The starting design is a helical minibinder of 85 residues that lays its first two helices against a mostly helical face of its target, a STAS domain-containing protein. The complexes described here are computer models, and every binding outcome is predicted from them rather than measured.

Target sequence: MTPTTSGDVLTTSGGTRWTMRGEIDAAVQARREDELLRIAQSANERIHVDLGEVTFMDSGGLRLLYHAATAGSGAPVLERVPRRVRDLLELSGVVDLFELADDPTDEDSA

Starting design: SPRRRLAEELFRRFIRALKRMPPEERRRAIEALGDFLLEQMLDEMSPEEVEEAVEEILGEFDDLSEELLRAIRREVREVIRRHRQ

Folding the sequences together gives this model.
């Protein structure tokens, strides 16, 4: 057993709920990409992605989210998005492909 | 195609983001995201078409420094070289 899995993606609810945890990078992409793409292609509802336990993401993780957005049914809903992941989504230009469910916009004139 | 247009639009957005960031951060950003952005284009286009599309997109901007242009073009050649392997 090789616990090289500082990151992983769990799918539930018939593939419409993805839970990402740890470091979502090229190693996770290599291991999970084919299956996650097939799951996204088969989804008949919006995919919800819980990112609350993600500690790191690079282009590999971004590729997985891109598949959910482009192969799935409608804009995926991202929950509990860490600041660094949000920054990556904005820098890469893909943030508008998603709906950010936990983005607090209630800051009063801060 | 819709996906090709998306890939090209994402690349445009990235160029705009590079312009807004401090110059010393641009190389790191290109290294972090260049392969992702070009990979989306390579999903839809031949390497030759990607080179043409990138040059057309770069031409839409009239204020890119020579340093930035060289960095982007170098990344394009690197990604395409790896893709052909």
């Amino acid at each position: 057993m090789t616990p090289t899995t500082s990151g992983d993606v769990l799918t539930t609810s018939g593939g419409t709920r993805w839970t990402m945890r740890g470091e979502i990078d090229a190693a996770v992409q290599a291991r999970r990409e084919d299956e996650l793409l097939r799951i996204a292609q088969s989804a008949n509802e919006r995919i919800h992605v819980d990112l609350g336990e993600v500690t790191f993401m690079d282009s590999g993780g971004l590729r997985l989210l891109y598949h959910a957005a482009t192969a799935g049914s409608g804009a995926p809903v991202l929950e509990r998005v860490p600041r660094r992941v949000r920054d990556l989504l904005e820098l890469s230009g893909v943030v508008d492909l998603f709906e950010l469910a936990d983005d607090p916009t209630d800051e009063d004139s801060a | 195609s819709p996906r090709r247009r998306l890939a090209e639009e994402l690349f445009r957005r990235f160029i705009r983001a590079l312009k807004r960031m401090p110059p010393e951060e641009r190389r790191r950003a290109i290294e972090a995201l260049g392969d992702f952005l070009l990979e989306q284009m390579l999903d839809e286009m031949s390497p030759e078409e990607v080179e043409e599309a990138v040059e057309e997109i770069l031409g839409e901007f009239d204020d890119l420094s020579e340093e930035l242009l060289r960095a982007i073009r170098r990344e394009v050649r690197e990604v395409i070289r790896r893709h052909r392997q």

From binder helix 2, Phe36 sits among target Leu62, Arg63, Tyr66, Ser92 and Val94, while Leu33 covers target Leu88, Leu91 and Ser92. Binder Glu39, Gln40 and Asp43 gather around target Arg63. From helix 1, Leu6 and Leu10 lean on target Tyr66 and nearby residues, Phe14 meets target Leu91, and Arg13 pairs with target Asp96. This design is the current lead until a variant outperforms it.

Leu33→Tyr makes a far poorer predicted binder. Tyrosine still touches target Leu88 and Leu91 but no longer Ser92. The larger, more polar ring probably fits this hydrophobic patch less well than leucine.

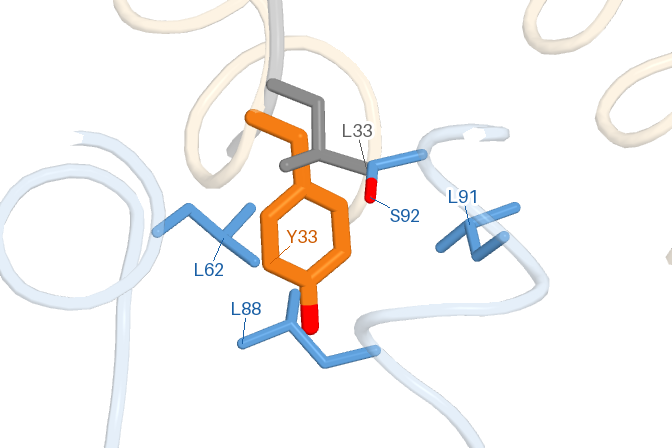
Leu33→Tyr beside target Leu62, Leu88, Leu91 and Ser92, with the old side chain gray, the new one orange and target residues blue. Only one of the repeated predictions is pictured each time, with dashes for its possible hydrogen bonds; some don't hold up in repeat predictions, and the text doesn't count them.

Asp35→Thr with Phe36→Leu comes out far behind in the prediction. Asp35 only grazes target Ser59, whereas Phe36 fills the middle of the site. The variant has no reliable modeled placement. Losing the ring's broad surface is a plausible cause, though neither mutation is tested alone.

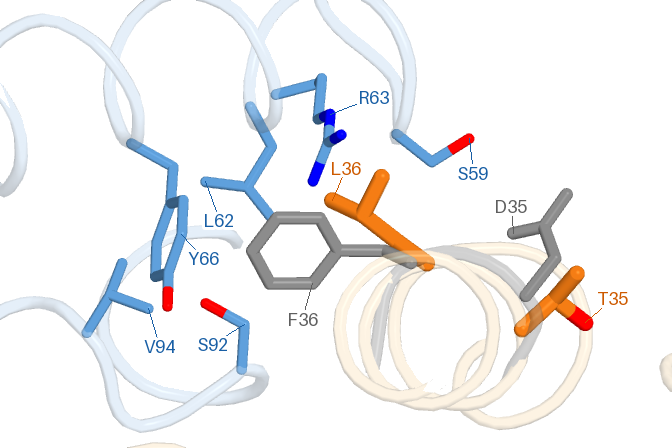
Phe36→Leu and Asp35→Thr laid onto the current lead's pose, with target Ser59, Leu62, Arg63, Tyr66, Ser92 and Val94.

With Phe14→Met, the design is predicted to bind much worse. The original ring rests on target Leu91, and with flexible methionine the binding geometry becomes uncertain. That modest contact hardly explains so large a drop, so the ring may also brace the binder's own helices.

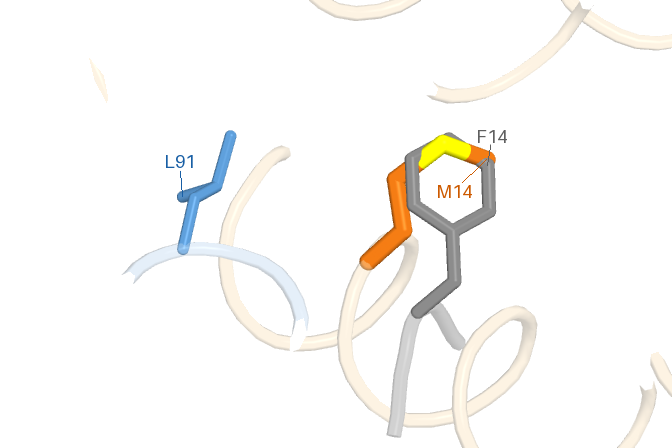
Phe14→Met beside target Leu91.

Combining Leu33→Asn, Gln40→Glu and Asp43→Gln gives a much poorer predicted binder, with no dependable pose. Asparagine brings a polar amide to the position facing target Leu88 and Leu91. The other mutations replace the residues that hold target Arg63 by a hydrogen bond and a salt bridge. Any of these could contribute.

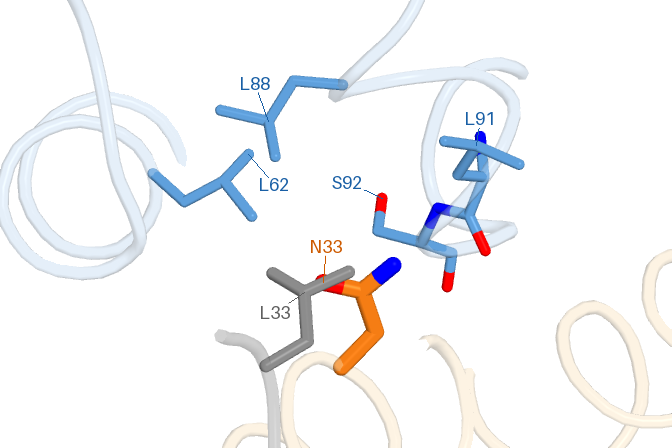
Leu33→Asn with target Leu62, Leu88, Leu91 and Ser92.

Leu33→Ile falls far behind the current lead in the prediction. Like leucine, isoleucine touches target Leu88, Leu91 and Ser92, while binder Met21 replaces Phe14 against target Leu91. These contacts do not explain the loss. Isoleucine branches closer to the backbone, which may suit the helix or its packing less well.

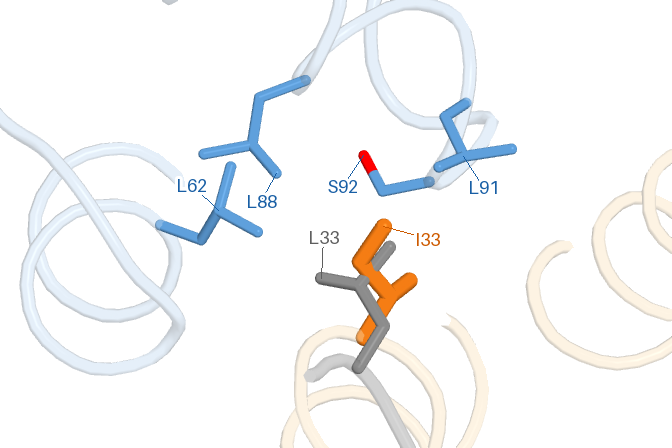
Leu33→Ile with target Leu62, Leu88, Leu91 and Ser92.

The variant carrying Arg3→Thr, Leu6→Trp and Ala29→Val is predicted to bind far worse. In the current lead, Leu6 lies against target Tyr66 and Leu97, Arg3 brushes target Thr70 and Ala71, and Ala29 just reaches target Leu91. The variant cannot be placed with confidence. Crowding by the bulky tryptophan is one possibility, but the effects cannot be separated.

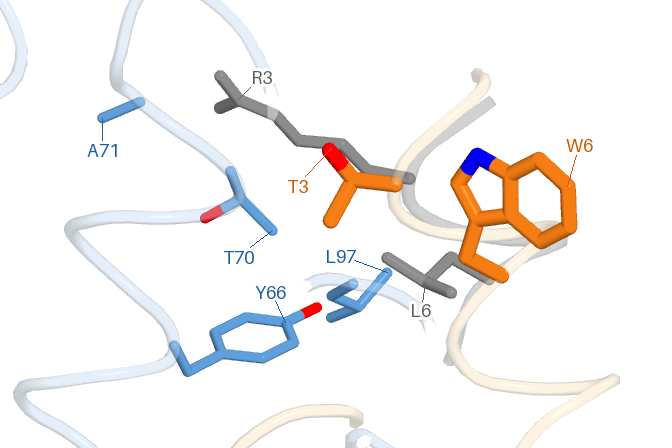
Leu6→Trp and Arg3→Thr overlaid on the current lead's pose, with target Tyr66, Thr70, Ala71 and Leu97.

Together, Arg13→Ile, Phe36→Leu and Glu39→Phe yield a far poorer predicted binder, whose position on the target is unresolved. They remove the charge that pairs with target Asp96, shrink the central aromatic side chain, and put a hydrophobic ring where glutamate meets target Arg63. Each is a plausible liability.

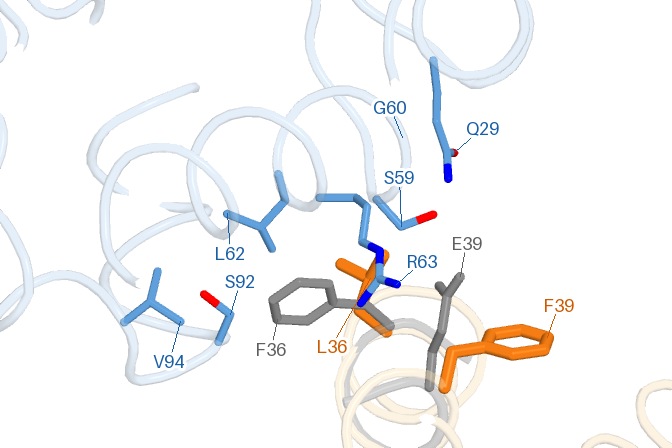
Phe36→Leu and Glu39→Phe laid onto the current lead's pose, with target residues including Gln29, Leu62, Arg63 and Val94.

Arg13→Gln alone comes out far behind in the prediction. Arginine forms a salt bridge with target Asp96 and a hydrogen bond to the backbone of target Gly93, in a loop. With the shorter, neutral glutamine, no trustworthy pose emerges, suggesting that arginine's reach and charge help anchor helix 1.

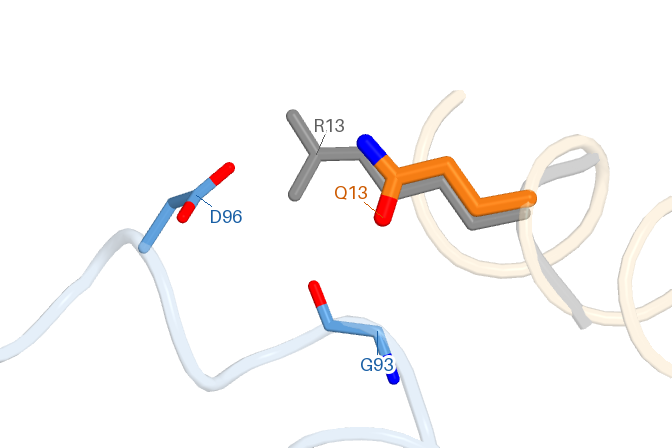
Arg13→Gln overlaid on the current lead's pose, with target Gly93 and Asp96.

Asp35→Tyr is predicted to bind worse. Aspartate lightly touches target Ser59, and tyrosine finds no lasting contact with the target. A small polar group seems to suit this edge of the interface better than a large ring.

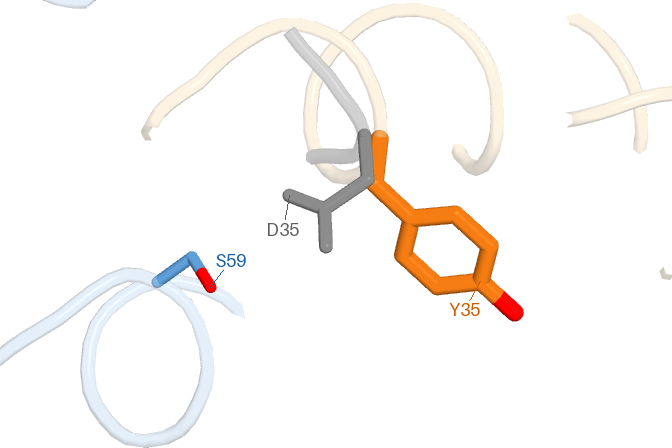
Asp35→Tyr near target Ser59.

Pairing Leu6→Phe with Phe36→Val produces a much poorer predicted binder. Both original residues press against target Tyr66, and the variant has no well-defined placement. Valine probably leaves much of the space around target Leu62 and Val94 empty, although the added bulk at binder position 6 may also matter.

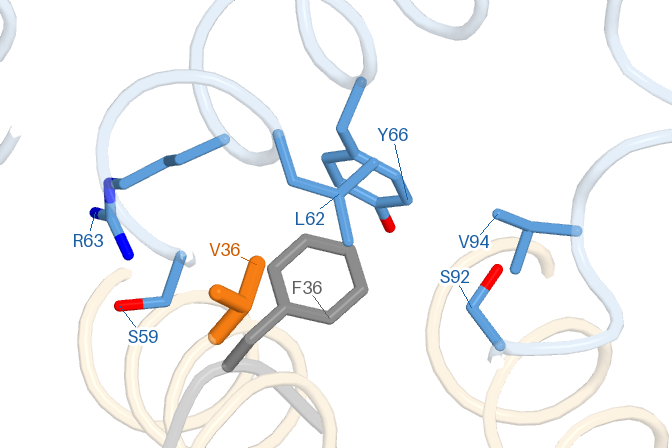
Phe36→Val among target Ser59, Leu62, Arg63, Tyr66, Ser92 and Val94.

Arg13→Glu, Leu33→Ser and Leu37→Asp together put the design far behind in the prediction, without a reliable pose. Glutamate would face the like charge of target Asp96, and serine offers little to target Leu88 and Leu91. Aspartate adds a charge where Leu37 skims target Ser92. The loss cannot be assigned to any one of them.

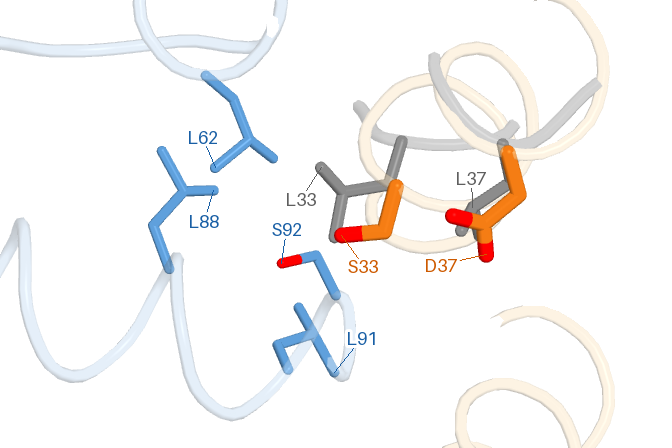
Leu33→Ser and Leu37→Asp laid onto the current lead's pose, with target Leu62, Leu88, Leu91 and Ser92.

Glu39→Gln with Gln40→Ser makes a far better predicted binder and becomes the current lead. Where glutamate simply rests against target Arg63, Gln39 also hydrogen-bonds to it and to target Gln29. An amide can both donate and accept hydrogen bonds, which may suit it to bridging these residues. Ser40 keeps glutamine's hydrogen bond to target Arg63 and its contact with target Tyr66. Elsewhere, the backbone of binder Ala32 and Phe36 gains hydrogen bonds to target Ser59, and binder Phe14 leaves target Leu91. This variant alone cannot divide the credit between the mutations.

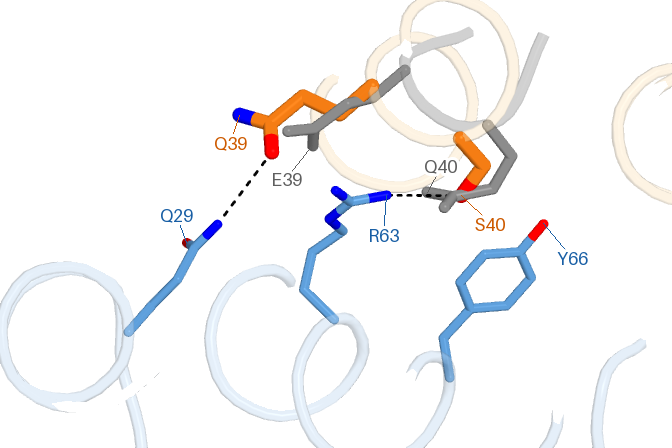
Glu39→Gln and Gln40→Ser with target Gln29, Arg63 and Tyr66.

Adding Leu33→Lys and Phe36→Lys gives a variant predicted to bind much worse than the current lead. Its placement is uncertain. The original side chains cover target Leu62, Leu88, Leu91 and Val94, and burying positive charges on that hydrophobic surface, close to target Arg63, is likely to be costly.

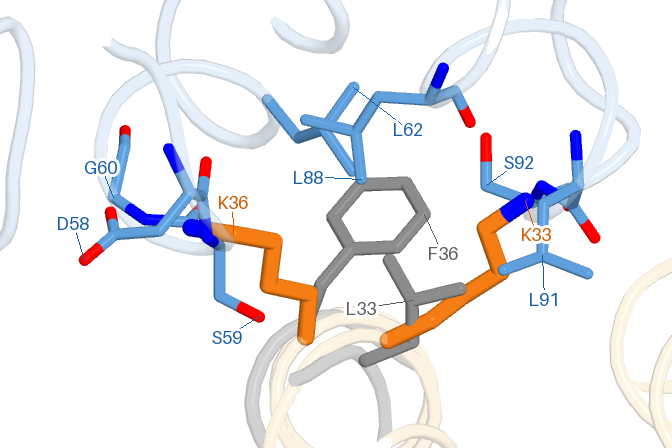
Leu33→Lys and Phe36→Lys overlaid on the current lead's pose, with target residues including Ser59, Leu62, Leu88 and Leu91.

Leu37→Tyr comes out ahead in the prediction and is carried forward. Leucine hardly reaches target Ser92, whereas tyrosine lies against it and hydrogen-bonds to its backbone. The longer side chain and its hydroxyl probably account for the gain. The hydrogen bonding to target Ser59 also shifts from the backbone of binder Ala32 and Phe36 to binder Asp35, and binder Leu10 loses touch with target Gly93.

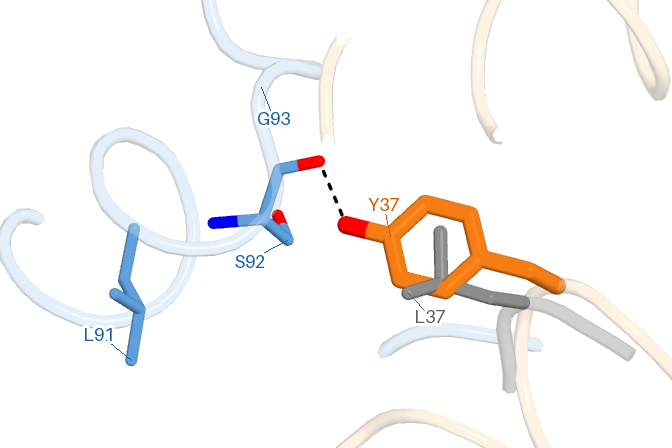
Leu37→Tyr beside target Leu91, Ser92 and Gly93.

With Ile30→Val, Glu44→Val and Leu69→Lys, the design is predicted to bind better, and all three mutations join the current lead. Positions 30 and 44 are in binder helix 2 and position 69 is in helix 4. None has a persistent target contact before or after, so the contacts leave the gain unexplained. An indirect effect through the binder's fold is possible.

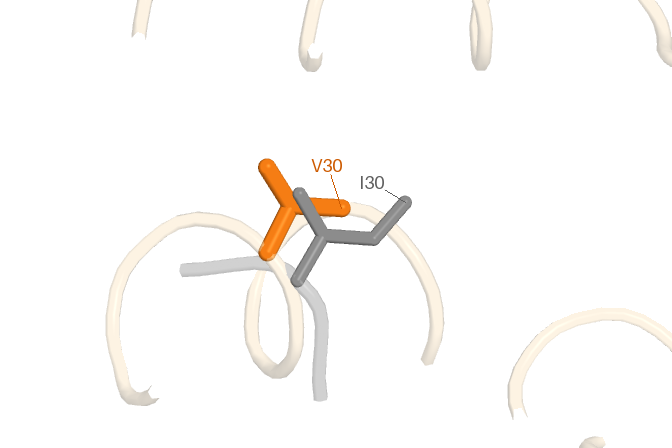
Ile30→Val, with no target residue close enough to be drawn.

Ser40→Gln, which restores the starting residue, is a far poorer predicted binder than the current lead. Glutamine still touches target Tyr66 but loses serine's hydrogen bond to target Arg63. Since Gln40 does make that bond in the starting design, the preference probably depends on its surroundings: serine may fit better once binder Gln39 also engages the arginine.

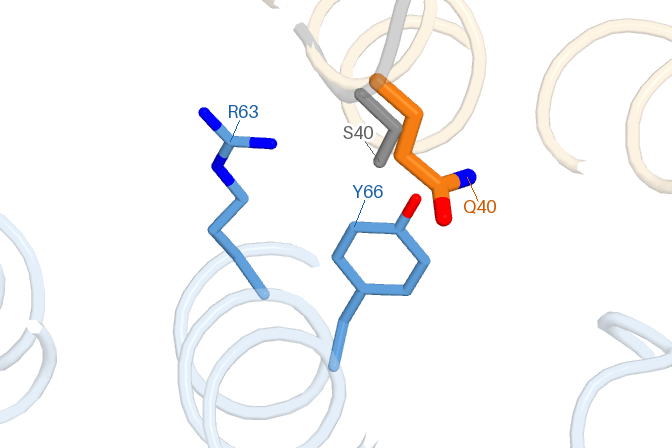
Ser40→Gln with target Arg63 and Tyr66.

The best design overall carries Ile30→Val, Leu37→Tyr, Glu39→Gln, Gln40→Ser, Glu44→Val and Leu69→Lys. It is predicted to bind far better than the starting design, and its interface is modeled with confidence.

Final design: SPRRRLAEELFRRFIRALKRMPPEERRRAVEALGDFYLQSMLDVMSPEEVEEAVEEILGEFDDLSEELKRAIRREVREVIRRHRQ

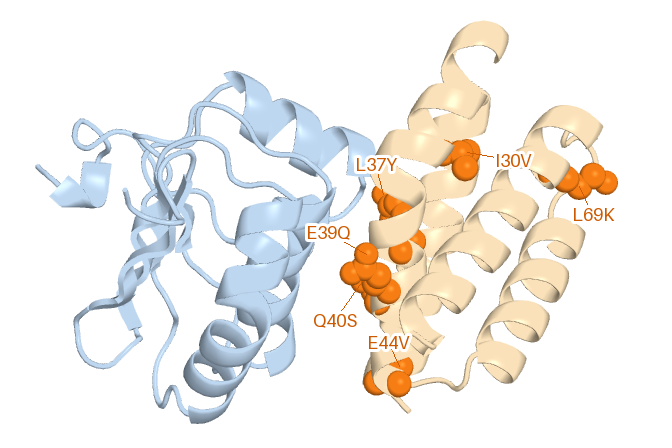
The whole final complex, with the target pale blue, the binder pale orange and the side chains that differ from the start as orange spheres.

Against this target, the predictions favor a closely fitted hydrophobic center bordered by specific polar contacts. At the center, binder Phe36 sits against target Leu62, Arg63, Tyr66 and Val94. Every variant that replaces it falls far behind, though each also carries other mutations. Binder position 33, against target Leu91, favors leucine over both tyrosine and isoleucine. Binder Leu6 and Leu10 extend the hydrophobic surface toward target Leu97, Tyr66 and Val94, and binder Phe14 is preferred to methionine, although its target contact does not persist.

Around this center, the predictions favor a long, positive Arg13 for target Asp96 and the Gly93 backbone, and Tyr37 to reach the backbone of target Ser92. A small polar Asp35 suits target Ser59. Target Arg63 is best served by the binder's Gln39 amide, short Ser40 and acidic Asp43, with Gln39 also reaching target Gln29. The models argue against removing the charge at binder position 13, placing a bulky ring at 35, or returning to glutamine at 40 in the final setting. On the evidence of combined mutations, they also disfavor shrinking Phe36, putting charges at 33 and 36, or placing small polar side chains at 33.